# Mutational series of a minibinder against an allophanate hydrolase C-terminal domain-containing protein

The target was an allophanate hydrolase C-terminal domain-containing protein from Pseudonocardiales.

Target sequence: MFLNGTAMAGGADHHLAGGAPCLASTTTAKRYRFHAVGGAYPALEDVGADQGAAVQGEVYELSYEQLRDVLLPGEPAGLELGVIELADGTGSLAMILRRPHPDRPELTDISDLASWRAYRERS

Starting binder sequence: SEEGDTPEETIARLRRELRRSVREARNDDEFLAALIIYFLRLQRRVGLPFTYEEARALVDLMRKYRDRGYPPEEVMDIVVEAFFESQRRRRQ

Folding the sequences together gives this model.
Amino acid sequence: MFLNGTAMAGGADHHLAGGAPCLASTTTAKRYRFHAVGGAYPALEDVGADQGAAVQGEVYELSYEQLRDVLLPGEPAGLELGVIELADGTGSLAMILRRPHPDRPELTDISDLASWRAYRERS
Amino acid sequence: SEEGDTPEETIARLRRELRRSVREARNDDEFLAALIIYFLRLQRRVGLPFTYEEARALVDLMRKYRDRGYPPEEVMDIVVEAFFESQRRRRQ
């Protein structure tokens, strides 16, 4: 699974990766806008190649049970599970911006930083 | 144990695990997770390619049959068979 926020290495929620192997440090394909949702968590939005950027993250080998029982229960209501394109053209599970969004939170477009870690360091 | 299994035995064992997970799935996120993890495990353990375009097509197929009212296990079987049909064409 592609992690792009607080559960990445060094992040506050990294324990949610449950010791799963990190397979890669990589980027998405250039198809996504990257948002800070209320300044609290990141969200990917699929916008296609015309307006999309590549977003930095980490790929972990999670079991179904880890995803179901550990990671998914802690995810915000504003995100849903989806499939994204990685830079190498492969598909990966990731949490993506839920549409329609239930709470309409403030979104700050941080695609120019392309990294949650970089965003947090600036804040 | 998986260390002595042929590719066919691995595929079959992982499909039984998938079916069990599908039966237990409580929502769309859990169903999607079980299905995509199955294909990702096939890629890693058996070498069957799993591109983003294929993943999108399989998710669309899943939603189509689910919206038509098919039971989750039947939707699973439809999507899995479509994946293997695509793999057979790739090898030609």

Nothing was measured experimentally; all structures and effects on binding were computed.

## Y52K

Binder Tyr52, in helix 3, was replaced with lysine. The tyrosine lay against target Val83, Ile84 and Glu85, and its backbone was hydrogen-bonded to that of target Gly89. The Y52K substitution greatly reduced predicted affinity for the target. The mutant could not be placed reliably on the target, so its contacts were unknown. A flexible, charged chain was probably a poor replacement for a ring on this partly nonpolar surface.

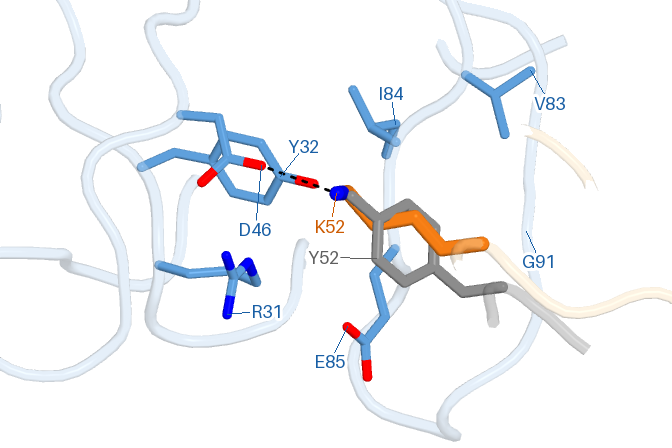
Y52K, with the old side chain in gray, the new one in orange and target residues, including Val83, Ile84 and Glu85, in blue. Here and below, any dashes link polar atoms that lie close in one sampled model; the text goes by what most predictions agree on, which may be fewer bonds.

## Y52Q

The same tyrosine, resting on the target's Val83–Glu85 strand, was changed to glutamine. In the model, Y52Q disfavored complex formation. Gln52 hydrogen-bonded to target Asp46 and still touched Ile84 and Glu85, but lost Val83 and the backbone bond to Gly89. Binder Ala55 met target Val83 instead. The new polar contact apparently did not make up for the ring.

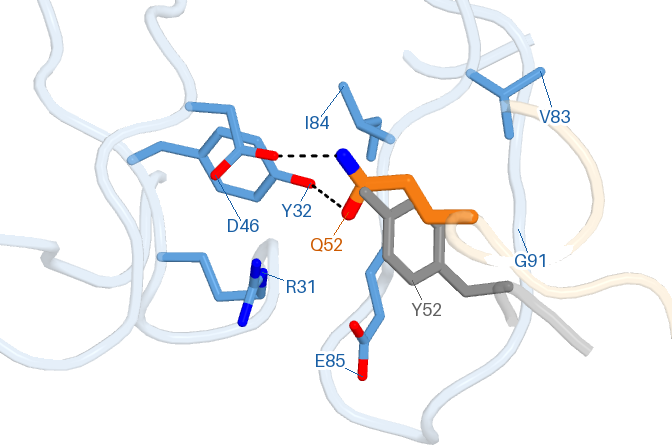
Y52Q, shown with target Asp46, Val83, Ile84 and Glu85.

## Y52E

Glutamate next replaced binder Tyr52, the ring covering target Val83, Ile84 and Glu85. Put simply, Y52E was predicted to make the binder stick much less tightly. Glu52 kept those neighbors but lost the Gly89 bond, and its negative charge sat near target Asp46 and Glu85. Repulsion probably added to the cost, despite new salt bridges from binder Asp29 to target Arg98 and from binder Arg56 to target Asp46.

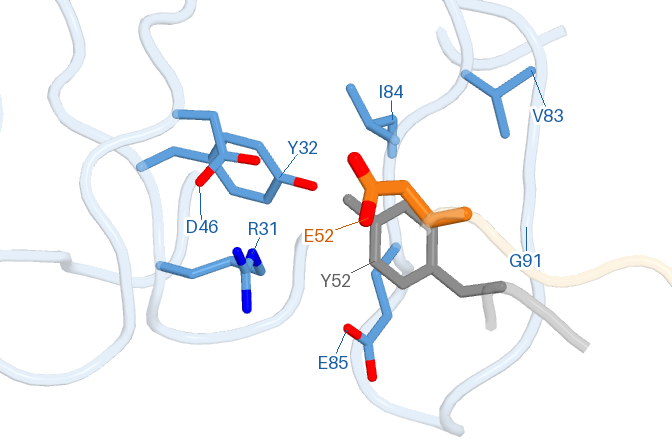
Y52E, shown with target Asp46, Val83, Ile84 and Glu85.

## Y52F

This mutation removed only the hydroxyl of binder Tyr52, where it lay over the target's Val83–Glu85 strand. The Y52F substitution enhanced predicted affinity, and the mutant became the parent sequence. Phe52 preserved the strand contacts and the Gly89 backbone bond, and also touched target Arg31. The ring thus seemed to be the useful feature, perhaps settling more easily without a polar group to accommodate.

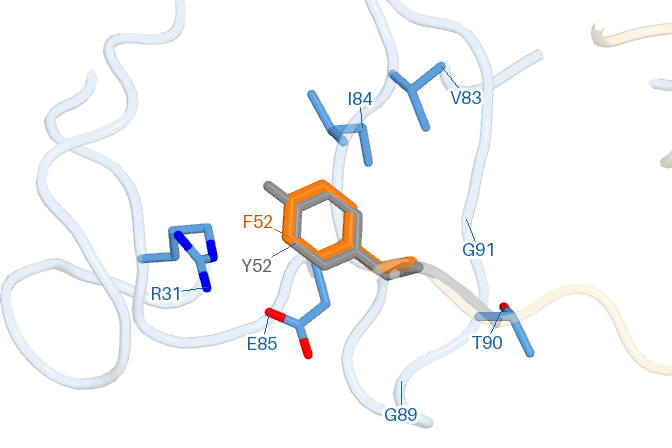
Y52F beside target Arg31, Val83, Ile84, Glu85 and Gly89.

## F52I

Binder Phe52, which contacted target Arg31, Val83, Ile84, Glu85 and Gly89, was changed to isoleucine. F52I was predicted to strongly disfavor complex formation. Ile52 still touched Val83 through Glu85, but lost Arg31 and the Gly89 bond. Binder Arg44 also lost its salt bridge to target Glu61, while binder Arg56 gained one to target Asp46. Hydrophobicity alone appeared insufficient, possibly because a β-branched side chain could not lie as a flat ring did.

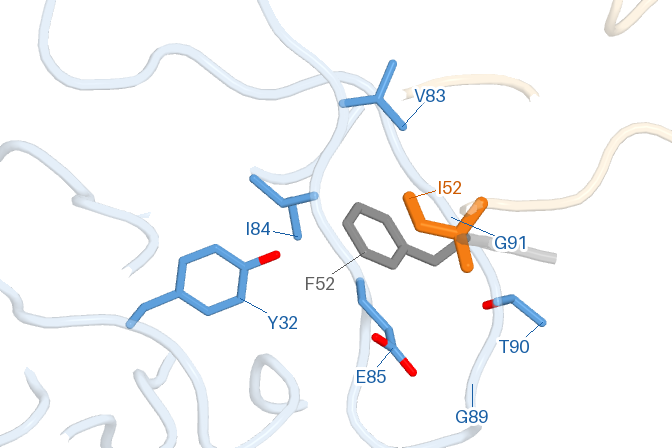
F52I beside target Val83, Ile84, Glu85 and Gly89.

## T51S

Binder Thr51, in the loop before helix 3, was changed to serine. The threonine only grazed target Gly89, Thr90 and Gly91. In short, T51S made the modelled binder stick less tightly. Ser51 made the same faint contacts, so these did not explain the result. The branched threonine may have helped to shape the loop.

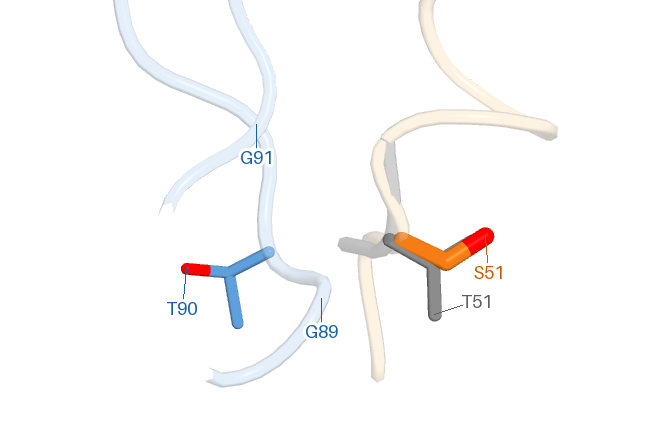
T51S next to target Gly89, Thr90 and Gly91.

## F50L

Leucine replaced binder Phe50, a loop residue whose backbone was hydrogen-bonded to that of target Gly91. The F50L substitution enhanced computed affinity and joined Y52F in the parent sequence. Leu50 kept the bond, and binder Glu53 no longer sat close to the like-charged target Glu85. A small loop adjustment may have eased that repulsion, although the contacts of residue 50 itself offered no explanation.

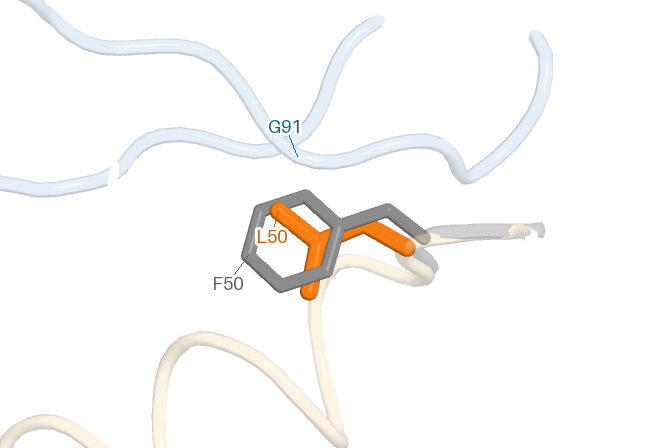
F50L next to target Gly91.

## L50A

Binder Leu50, which met target Gly91 through its backbone, was shortened to alanine. According to the prediction, L50A strongly disfavored complex formation. Ala50 had no persistent contact with the target. Binder Phe52 now reached target Gly91, but binder Ala33, Ile37 and Arg44 lost their packing against target Leu67, Leu93 and Glu61, respectively. These scattered losses suggested that a sizable nonpolar side chain here helped to position both the loop and helix 2.

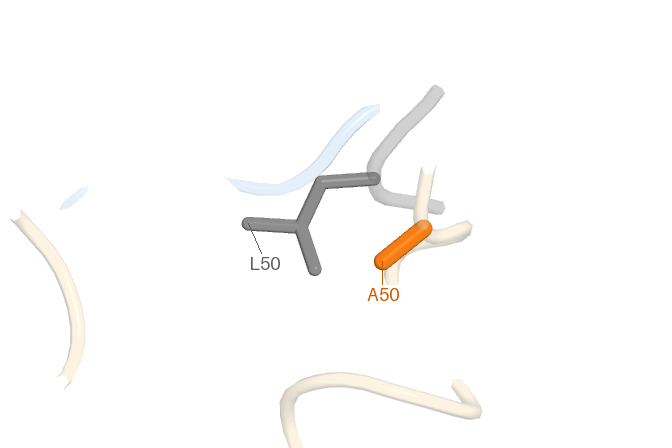
L50A, with no target residue near enough to be drawn.

## A55Y

Binder Ala55, in helix 3, touched target Val83 and was changed to tyrosine. Put simply, A55Y was expected to leave the binder sticking about as before, and it was not retained. Tyr55 contacted both Val83 and Gly91 of the target, while the backbone bond between binder Leu50 and target Gly91 disappeared. The added packing and the lost bond may have roughly cancelled.

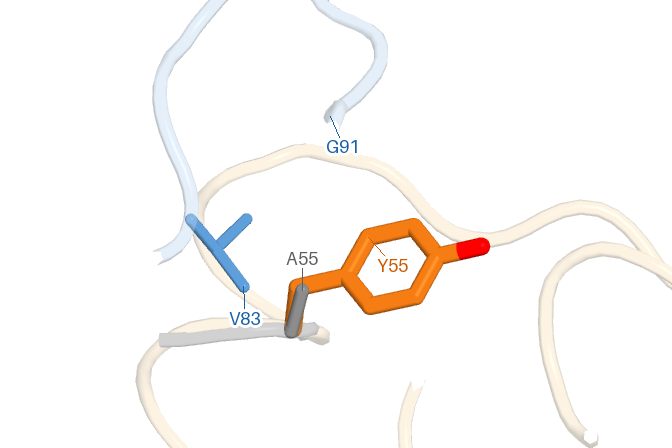
A55Y, shown with target Val83 and Gly91.

## F52K

Lysine replaced binder Phe52, which lay against target Arg31 and the Val83–Glu85 strand and bonded to Gly89. The F52K substitution sharply reduced predicted affinity. Lys52 contacted only target Glu85, forming a salt bridge with it. The bond from binder Leu50 to target Gly91 was lost, as was the salt bridge from binder Glu53 to target Arg31. Binder Asp29 and Arg63 paired with target Arg98 and Glu80, respectively, but ion pairs seemed unable to replace aromatic packing.

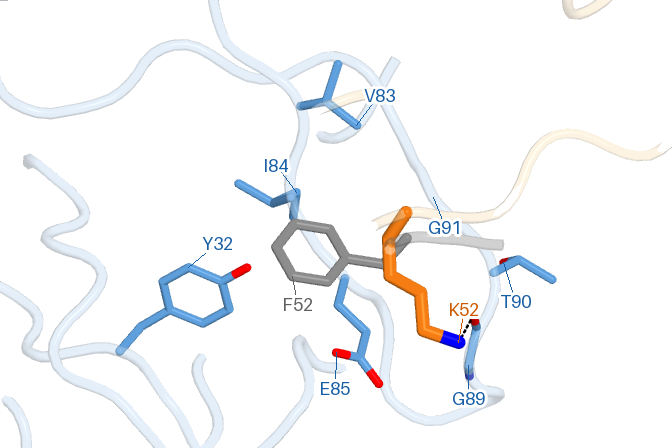
F52K beside target Val83, Ile84, Glu85 and Gly91.

## F52Q

The ring of binder Phe52, seated on target Arg31 and Val83 through Glu85, was exchanged for glutamine's amide. F52Q was computed to strongly disfavor complex formation. Gln52 hydrogen-bonded to target Tyr32 and Asp46 and touched Ile84 and Glu85, but left Arg31 and Val83. Although salt bridges formed elsewhere, the binder lost its backbone bonds to target Gly89 and Gly91, and its Arg44 parted from target Glu61. As with Y52Q, new polar contacts appeared to be worth less than those supported by a ring.

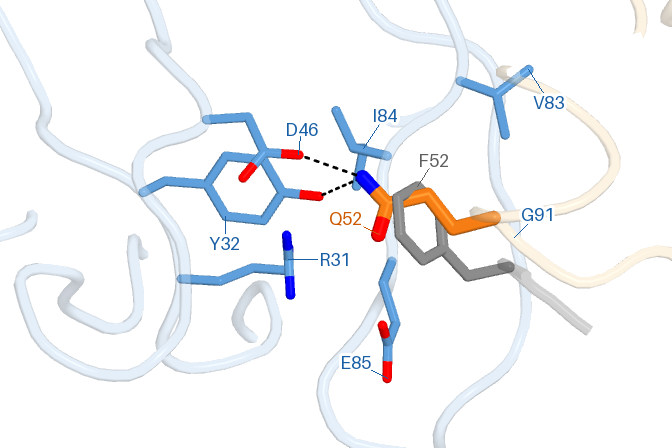
F52Q beside target Tyr32, Asp46, Ile84 and Glu85.

## L32A

Binder Leu32, in helix 2, leaned against target Leu81 and was trimmed to alanine. In plain terms, the L32A mutant was predicted to stick about as tightly as the parent sequence, which stayed unchanged. Ala32 made no lasting contact with the target, suggesting that the leucine's contact had contributed little.

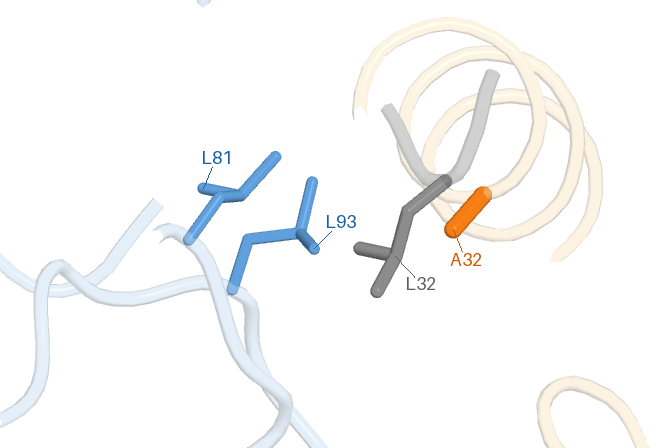
L32A, shown with target Leu81 and Leu93.

## A33L

Leucine replaced binder Ala33, which faced Tyr64 and Leu67 on a target helix. The A33L substitution greatly reduced modelled affinity. Leu33 kept those contacts and also reached target Arg68 and Leu81, but binder Asp29 lost target Leu81 and binder Ile37 lost target Leu93. The larger side chain probably wedged helix 2 away from the surface, gaining contacts at the expense of its neighbors.

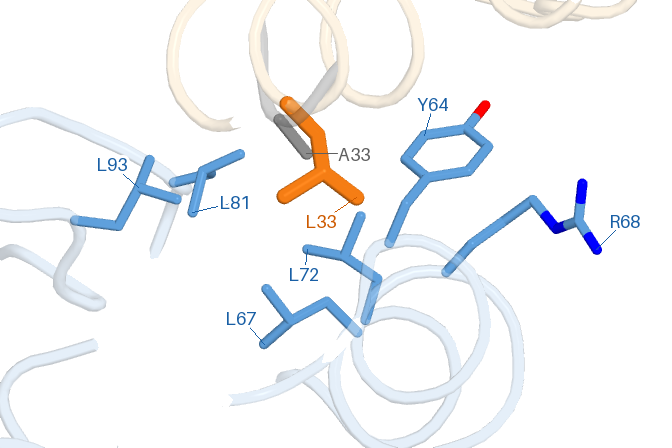
A33L among target Tyr64, Leu67, Arg68 and Leu81.

## E30S

Binder Glu30, in helix 2, lay against target Arg68 and was changed to serine. In the model, E30S disfavored complex formation. Ser30 still touched Arg68. Binder Arg26 gained a salt bridge to target Asp69, and binder Ser21 a hydrogen bond to target Tyr64. However, binder Ala33 lost target Tyr64 and Leu67, and binder Ile37 lost target Leu93. The longer, acidic side chain near Arg68 may have helped to keep helix 2 aligned for that nonpolar packing.

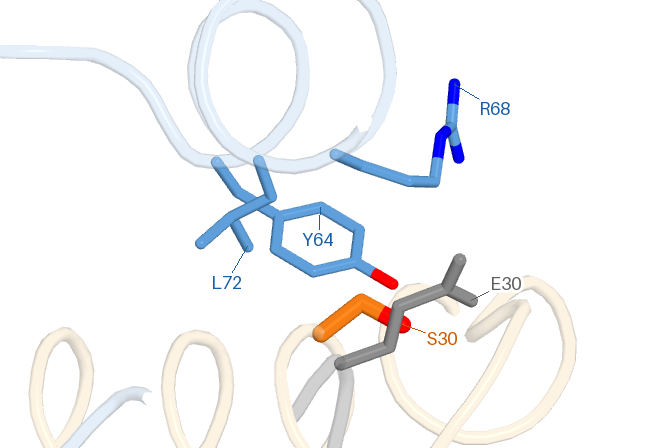
E30S, shown with target Tyr64, Arg68 and Leu72.

## I36L

Binder Ile36, in helix 2, contacted target Val83 and Leu93 and was replaced by its isomer leucine. Put simply, I36L was predicted to leave the binder sticking much as before, and it was not carried forward. Leu36 kept the same partners, while binder Ile37 gained target Leu67 and binder Leu40 gained target Leu93. This nonpolar patch appeared to accept either branching pattern.

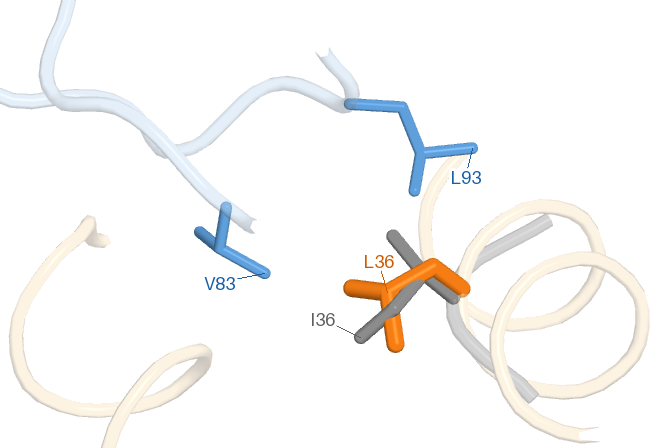
I36L next to target Val83 and Leu93.

## P49I

Binder Pro49, a loop residue without a stable target contact, was changed to isoleucine. The P49I substitution enhanced predicted affinity and was retained. Ile49 only brushed target Thr90, which hardly accounted for the gain. Removing proline's backbone constraint may have let the loop fit the target more comfortably.

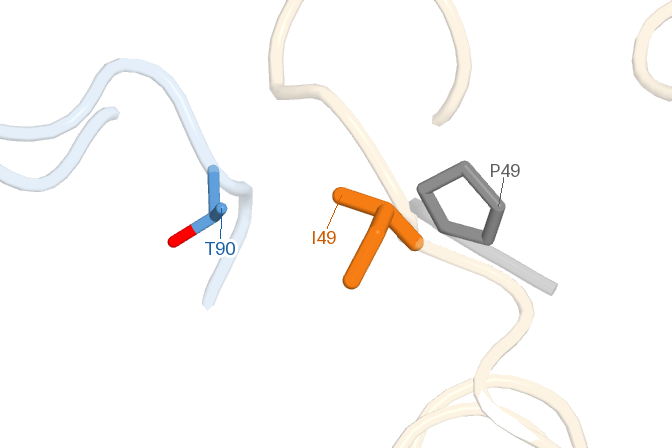
P49I next to target Thr90.

## Resulting sequence

The best design of the series was P49I+F50L+Y52F. Its predicted binding was far better than that of the starting sequence, and its interface was modelled with confidence.

Final binder sequence: SEEGDTPEETIARLRRELRRSVREARNDDEFLAALIIYFLRLQRRVGLILTFEEARALVDLMRKYRDRGYPPEEVMDIVVEAFFESQRRRRQ

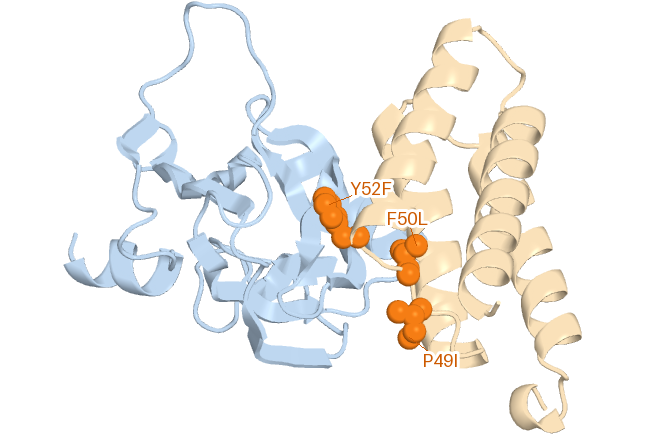
The whole final complex, with the target in pale blue, the binder in pale orange and the side chains changed by P49I+F50L+Y52F as orange spheres.

## Preferences of the target

The predictions favored an aromatic ring at binder position 52, with phenylalanine ahead of tyrosine, lying on the target's Val83–Glu85 strand. In the preceding loop they preferred isoleucine to proline at 49, leucine to phenylalanine or alanine at 50, and threonine to serine at 51. In this arrangement, the backbones of binder residues 50 and 52 bonded to target Gly91 and Gly89, respectively.

Along binder helix 2, the predictions favored glutamate at 30 beside target Arg68 and a small side chain at 33 against target Tyr64 and Leu67. Either isoleucine or leucine served at 36, and positions 32 and 55 tolerated the changes tried. Binder Ile37 covered target Tyr64, Leu67 and Leu93, while binder Glu24, Arg44 and Glu53 formed salt bridges with target Arg68, Glu61 and Arg31, respectively, although these positions were not varied.

The changes most clearly to avoid, according to the predictions, were lysine, glutamate, glutamine or isoleucine at 52, truncation at 50 and added bulk at 33, even where they created new contacts.